# An antibody Fv at the surface of an archaeal UPF0033 protein

The starting design is an antibody Fv that sits across two helical stretches and an adjoining loop of its target, a UPF0033 domain-containing protein from Archaea. All structures here are predictions, and each effect on binding is estimated from them rather than measured.

Target sequence: MTPRADKQLNCVRMFCPMPVIKTKVELEKLQVGQILEIIADDPAAELDLPSLAKSTGHEVVAVEKTDKDIHVFIKKIK

Starting design: VH: QVQLQESGPGLVKPSETLSLTCTVSGFSVSNAILHWVRQAPGKGLEWLGVIYHSRTIRYNTPFTSRLTISVDTSKNQFSLKLSSVTAADTAVYYCARIQWGTFDHWGQGTLVTVSS VL: EIVLTQSPDFQSVTPKEKVTITCRASQSVDIALHWYQQKPDQSPKLLIKHATTLESGIPSRFSGSGSGTDFTLTINSLEAEDAATYYCQQSYDENLTFGQGTKLEIK

Predicted complex (target, then binder):
Amino acid sequence: MTPRADKQLNCVRMFCPMPVIKTKVELEKLQVGQILEIIADDPAAELDLPSLAKSTGHEVVAVEKTDKDIHVFIKKIK
Amino acid sequence: QVQLQESGPGLVKPSETLSLTCTVSGFSVSNAILHWVRQAPGKGLEWLGVIYHSRTIRYNTPFTSRLTISVDTSKNQFSLKLSSVTAADTAVYYCARIQWGTFDHWGQGTLVTVSS
Amino acid sequence: EIVLTQSPDFQSVTPKEKVTITCRASQSVDIALHWYQQKPDQSPKLLIKHATTLESGIPSRFSGSGSGTDFTLTINSLEAEDAATYYCQQSYDENLTFGQGTKLEIK
């Protein structure tokens, strides 16, 4: 079941650390409780985006992988 | 504590295959993104390739036909094989972990000399 | 392939001087540009990540600046232990590349 996202950030064809940097900026713009969906095709993002959420105190609510990309859903907690 | 250690023969004959192993401790190879980098004597750093936690492998273009990178999860190791070596492949070989685009941990390096 | 060109290739420096090393990328790498120090017979050591962020444990006399194509590593008051070769590295492209290196020696 795919979570509903309040905002989507497209990081396709971006490589480490660019998806992390852009996700951090977009999370700062959200209200507490909102969900950001990040789309990336850098394999590093599968490790990097959950790590960012943990280090900044946010919650990963879902991770969905396809053949070519990954969709990470992060809920702003504070 | 995170550590990487290269091992393998220090001397390889021309036209043969160079084979190195990186033994990792302090983290699992299955949860990391790992690279091989080399440095010819007196020269700069040259990126060789990467194996991702997903087992995706990418090689630097000049090495695509000669380089093989692999992982052995049970031994917490990853390896490099470079076929058809010449004197130009004489270098110190490093394994390294990347995190957020940077090589934050390197092995000590091992010199491999290609000579008859 | 993204080519990184450092300048100068070599510099002889006096302790306490300000030292500036540049790295120019053949195309924009945004802030995905990193700096390493390498002393003889040692592995490279990360100094600056993401153009400007100082790695933990690195002395504050080191700083980085720039974005896009032009980057600078600065050592504000050189110490003798800073004699080493310095490399920039980009991670913007899947094919990682290093600059050719800048060697600093003490006069």

Numbering is sequential along each chain. Binder residues are marked VH or VL, and unmarked residues belong to the target.

VH I33, VH Y52 and VH H53 cover a helical patch made of P43, A44, E46 and L47, while VH W100 lies against V20, D48 and L52. VL meets the loop formed by F15, C16 and P17, along with M18 and I21 in the following helix. Each variant is built from, and compared with, the best design so far, called the working design.

## The M18 surface and the P43–L47 helix

The first variant changes A to T at VH position 32 and D to Y at VL position 30. The alanine grazes L47, and the aspartate rests on M18. Together the mutations are expected to reduce affinity greatly. No reliable complex emerges; both side chains grow, so crowding is possible at either site.

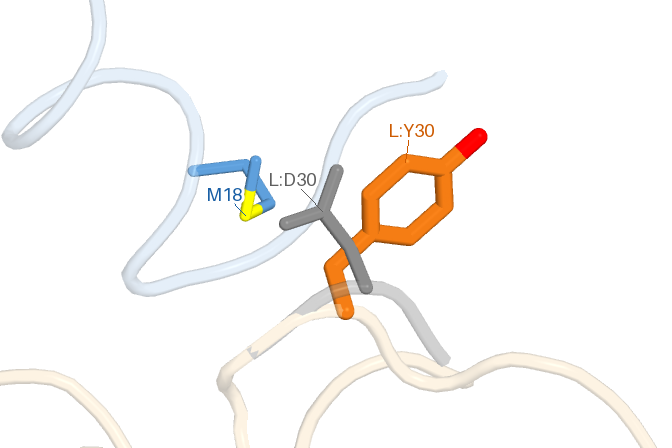
D to Y at VL position 30 is shown beside M18, with the old side chain gray, the new one orange and the target blue. Dashes in these pictures mark polar contacts in a single prediction; the text follows the consensus of the predictions, so the two can differ.

Next come H to Y at VH position 53 and E to R at VL position 94. The histidine hydrogen-bonds to E46 and lies against E46 and L47, while the glutamate contacts F15. Predicted binding is far worse, and the Fv's placement becomes uncertain. The longer tyrosine may miss the hydrogen bond, though the charge reversal in VL could also matter.

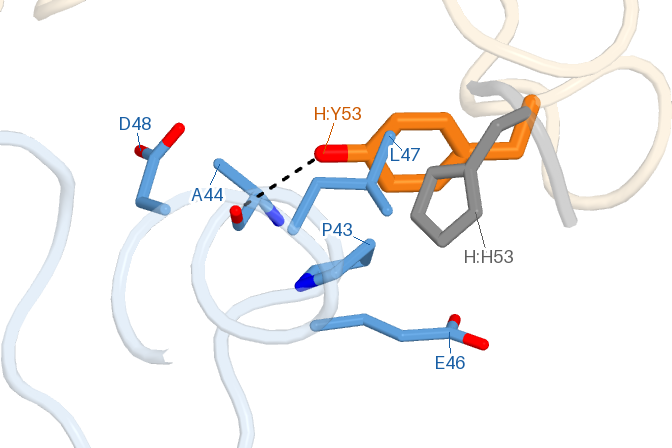
H to Y at VH position 53 appears with target residues P43, A44, E46, L47 and D48.

Another variant pairs Y to V at VH position 52 with D to W at VL position 30. The tyrosine covers P43 and A44, and the aspartate meets M18. A large loss of affinity is expected. There is no dependable structure to inspect, but valine may fall short of the helix, or tryptophan may be too bulky beside M18.

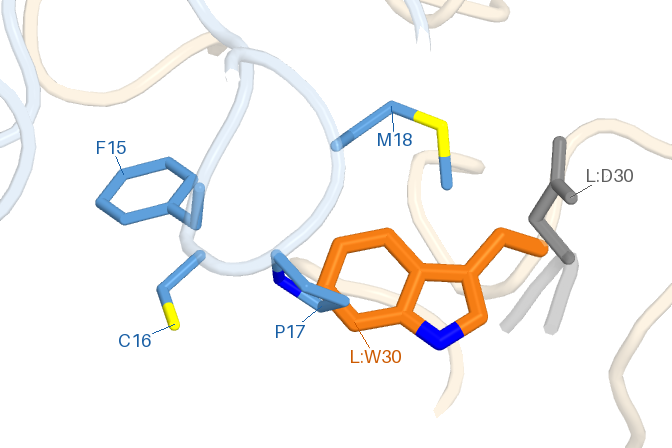
D to W at VL position 30 is drawn with target residues F15, C16, P17 and M18.

## CDR-H2, the CDR3 loops and the target's F15–P17 loop

Y to N at VH position 52 replaces the same ring over P43 and A44. It comes with S to T at VL position 91, where serine hydrogen-bonds to the backbone of C16. This variant is predicted to bind much worse, without a clear binding mode. Asparagine offers little nonpolar surface, and threonine's extra methyl could disturb the hydrogen bond.

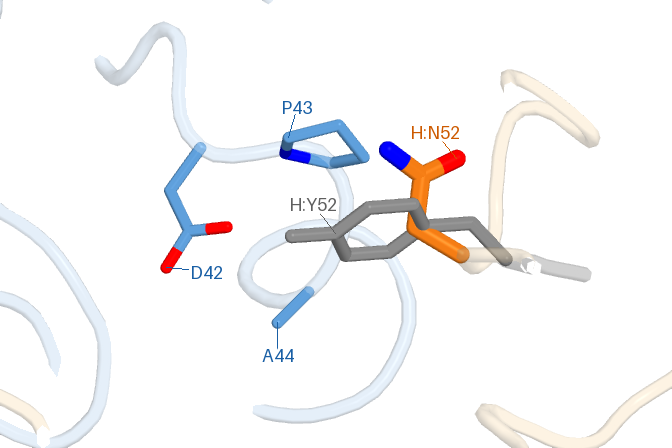
Y to N at VH position 52 is laid onto the earlier design's pose, near target residues D42, P43 and A44.

Y to I at VH position 52 is combined with Y to F at VL position 92, whose tyrosine leans on M18. Expected affinity drops sharply, and the complex cannot be modelled with confidence. Aromatic rings often stack well on proline, so isoleucine may be a poor substitute at P43. The hydroxyl lost from VL cannot be ruled out as a cause.

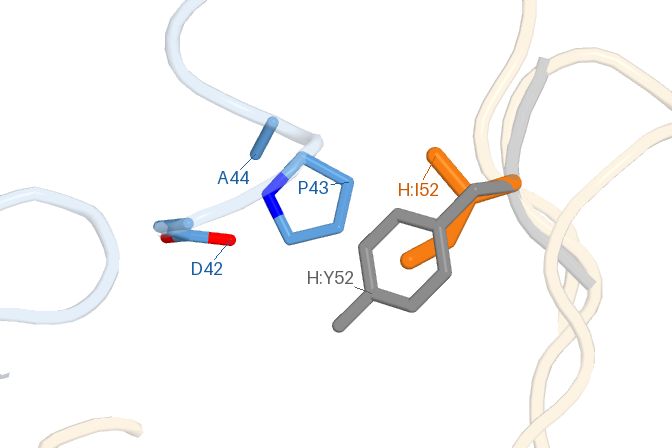
Y to I at VH position 52 is overlaid on the earlier design's pose, with target residues D42, P43 and A44.

The next mutations are Q to I at VH position 99, which has no steady target contact, and S to R at VL position 91, the hydrogen-bond partner of C16. The pair is expected to enhance affinity and enters the working design. The isoleucine also lacks steady contact, and the arginine only brushes F15, C16 and P17, but VL H50 gains packing against I21. The binder's loops may settle differently, although neither mutation can be credited alone.

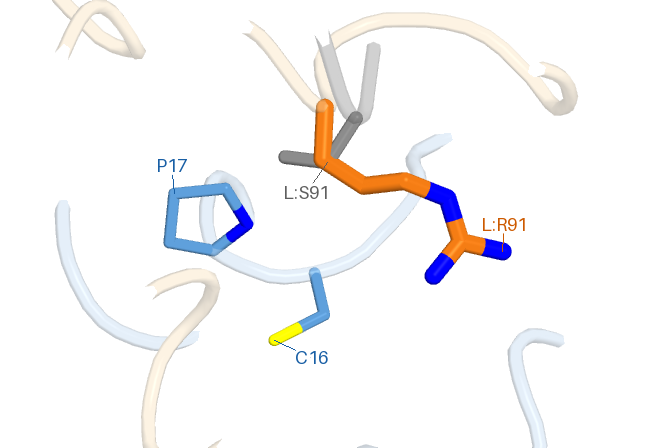
S to R at VL position 91 is shown with target residues C16 and P17.

Y to S at VH position 52 now accompanies G to N at VH position 101. The tyrosine lies over P43 and A44, and the glycine skims C16 and P17. The variant is predicted to bind worse. The Fv adopts a different pose, in which the serine just reaches C16 and the asparagine has no lasting contact. One or both original residues probably help set the earlier orientation.

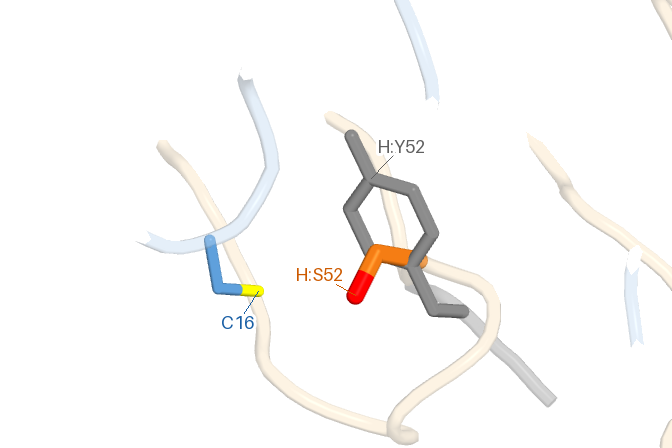
Y to S at VH position 52 appears near target C16, with the old binder laid onto the new pose.

I to L at VH position 33 alters a residue packed against A44 and L47, while G to L at VH position 101 adds a side chain near C16 and P17. These mutations are expected to reduce affinity severely, and no trustworthy pose results. Leucine may lack room where glycine sat, or its branching may suit the helix less well than isoleucine's.

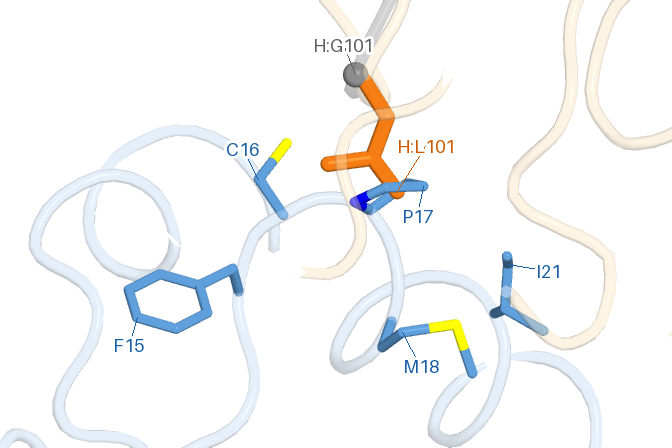
G to L at VH position 101 is laid onto the earlier design's pose, among target residues F15, C16, P17, M18 and I21.

## The contacts with E46 and F15

H to Y at VH position 53 is now paired with E to D at VL position 94. In the working design, the histidine contacts P43, E46 and L47 and hydrogen-bonds to E46; the glutamate rests on F15. Modelled binding is far worse, with the arrangement of the complex left in doubt. Charge is preserved in VL this time, which casts suspicion on the tyrosine, though the shorter aspartate might also fit F15 poorly.

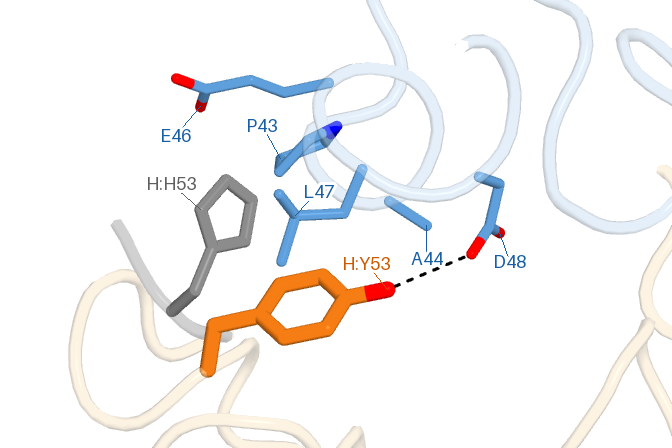
Target residues P43, A44, E46, L47 and D48 are drawn around H to Y at VH position 53.

The same H to Y at VH position 53 is also tried with D to F at VL position 93, where aspartate makes only glancing contact with F15. This variant too is predicted to bind much worse and yields no convincing pose. The same result with different partners suggests that histidine's size and hydrogen bonding suit E46, although the tyrosine is never tested alone.

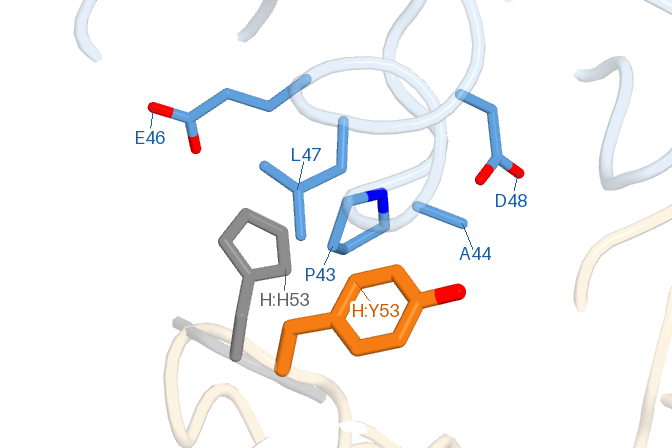
H to Y at VH position 53 is seen beside target residues P43, A44, E46, L47 and D48.

## The helical face opposite CDR-H1 and CDR-H3

I to R at VH position 33 comes with W to F at VH position 100. The isoleucine sits on A44 and L47, and the tryptophan spans V20, D48, S51 and L52. A steep fall in affinity is predicted, and the new contacts cannot be read reliably. Arginine brings charge to a nonpolar patch and phenylalanine covers less area than tryptophan, so either could be responsible.

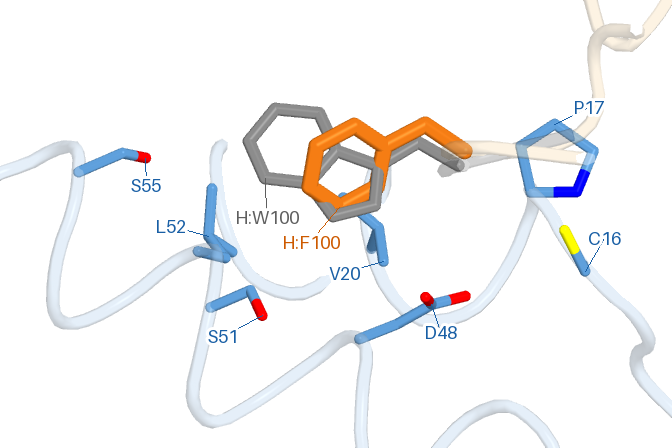
W to F at VH position 100 is shown with target residues C16, P17, V20, D48, S51, L52 and S55.

## The edges near P43 and F15

In CDR-H2, S to N at VH position 54 is joined by I to T at VH position 57. The serine lightly touches P43, and the isoleucine has no consistent target contact. The variant is predicted to bind better, so both mutations are carried forward. Asparagine still only grazes P43, threonine makes no steady contact, and VH Y52 loses its packing on A44. These contacts do not explain the gain.

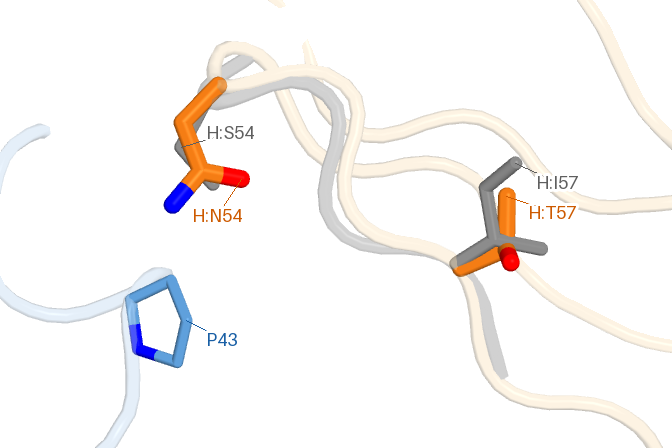
S to N at VH position 54 and I to T at VH position 57 appear with target P43.

In CDR-L3, R to S at VL position 91 restores the starting residue, alongside E to N at VL position 94. The arginine brushes F15, C16 and P17, and the glutamate lies against F15. These mutations are expected to enhance affinity and join the working design.

The serine touches the same residues just as lightly, asparagine keeps the packing on F15, and VL H50 loses its contact with I21. A neutral amide may be easier to place against an aromatic ring than a carboxylate, but the two mutations are not separated. In this setting, neither the arginine nor the added I21 contact appears necessary.

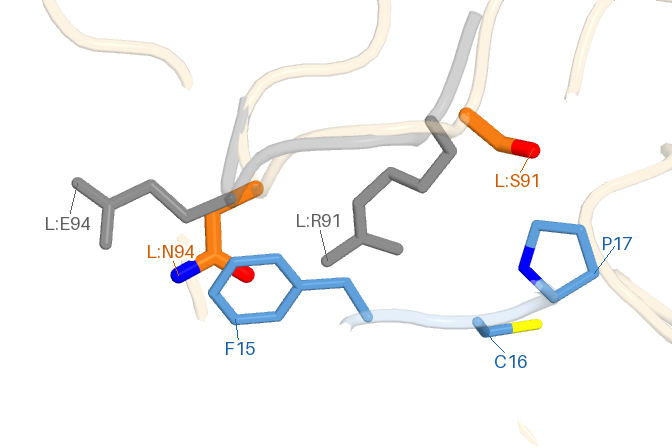
R to S at VL position 91 and E to N at VL position 94 are drawn with target residues F15, C16 and P17.

## The VH loops across the middle of the site

I to Y at VH position 33 changes the partner of A44 and L47, while W to L at VH position 100 replaces the ring over V20, D48, S51 and L52. Predicted binding is much worse, and the Fv finds no well-defined position. Tyrosine may crowd the helix, and leucine probably cannot span the surface that tryptophan covers.

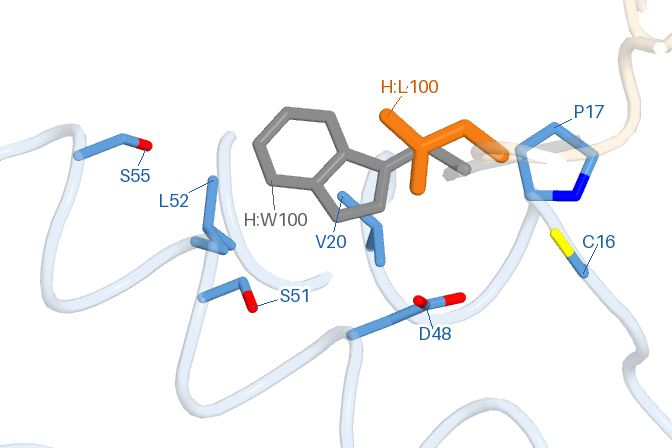
W to L at VH position 100 appears among target residues C16, P17, V20, D48, S51, L52 and S55.

Two neighbours change together in Y to V at VH position 52 and H to L at VH position 53. The tyrosine rests on P43, while the histidine meets P43, E46 and L47 and hydrogen-bonds to E46. The pair is expected to reduce affinity greatly, with no credible complex to examine. Both rings are gone and leucine's side chain cannot hydrogen-bond, which plausibly accounts for the loss.

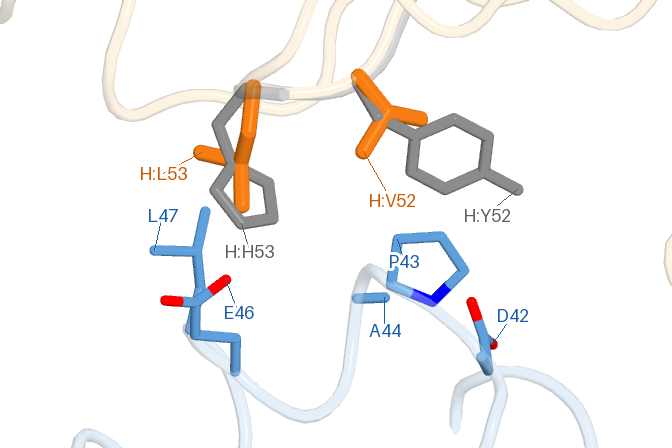
Y to V at VH position 52 and H to L at VH position 53 are laid onto the earlier design's pose, with target residues D42, P43, A44, E46 and L47.

G to D at VH position 101 is paired with N to Y at VL position 94. The glycine lies just within reach of C16 and P17, and the asparagine contacts F15. Computed binding is far worse, and the pose is uncertain. Burying a charge near the target loop could be costly, as could the larger side chain beside F15.

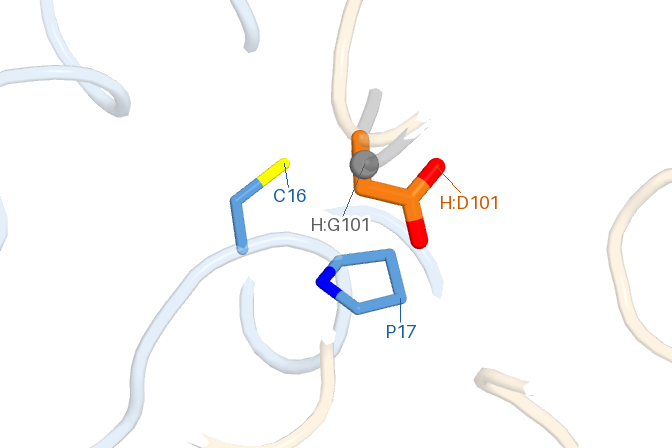
G to D at VH position 101 is shown beside target residues C16 and P17.

Y to M at VH position 52 replaces the ring on P43, and G to W at VH position 101 replaces the glycine bordering C16 and P17. The variant is predicted to bind far worse, again without a reliable structure. Flexible methionine may not reproduce the ring's packing, and tryptophan may not fit in the glycine's space.

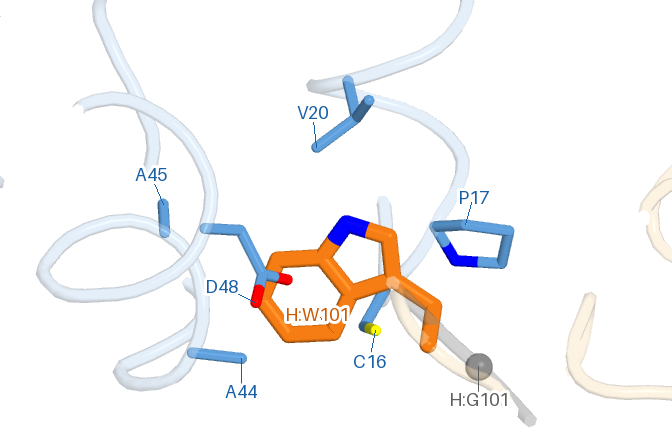
G to W at VH position 101 is drawn with target residues C16, P17, V20, A44, A45 and D48.

## The whole interface

The best design of the series is: VH: QVQLQESGPGLVKPSETLSLTCTVSGFSVSNAILHWVRQAPGKGLEWLGVIYHNRTTRYNTPFTSRLTISVDTSKNQFSLKLSSVTAADTAVYYCARIIWGTFDHWGQGTLVTVSS VL: EIVLTQSPDFQSVTPKEKVTITCRASQSVDIALHWYQQKPDQSPKLLIKHATTLESGIPSRFSGSGSGTDFTLTINSLEAEDAATYYCQQSYDNNLTFGQGTKLEIK

It differs from the start by S to N at VH position 54, I to T at VH position 57, Q to I at VH position 99 and E to N at VL position 94. It is predicted to bind far better than the starting design, and its interface is modelled with confidence.

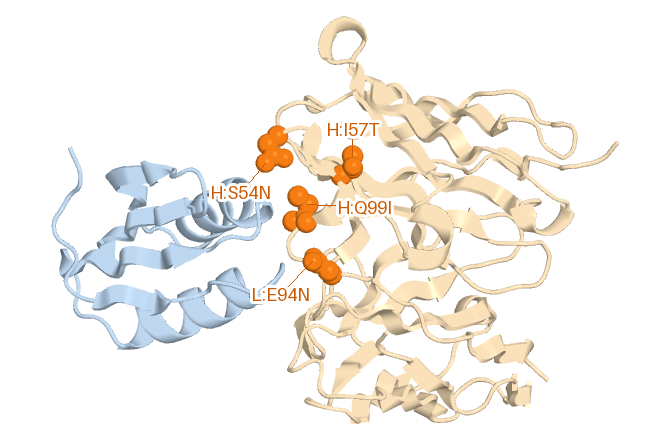
The final complex shows the target in pale blue and the binder in pale orange, with side chains that differ from the start as orange spheres.

On the target's helices, the predictions favor a branched nonpolar isoleucine at VH 33 for A44 and L47, a tyrosine ring at VH 52 for P43, and histidine at VH 53 to hydrogen-bond with E46. They also favor a broad tryptophan at VH 100 across V20, D48, S51 and L52, with glycine beside it at VH 101.

In the favored design, VL A32 and VL H50 cover P17, VL I31 meets I21, and VL D30 and VL Y92 contact M18. Small, neutral polar residues at VL 91 and VL 94 face the F15–P17 loop.

Because every variant carries paired mutations, preferences at single positions remain inferences. The predictions argue against non-aromatic residues at VH 52, tyrosine at VH 53, smaller side chains at VH 100, added bulk at VH 101 and large aromatics at VL 30. They favor keeping the central VH contacts intact and varying the positions around them.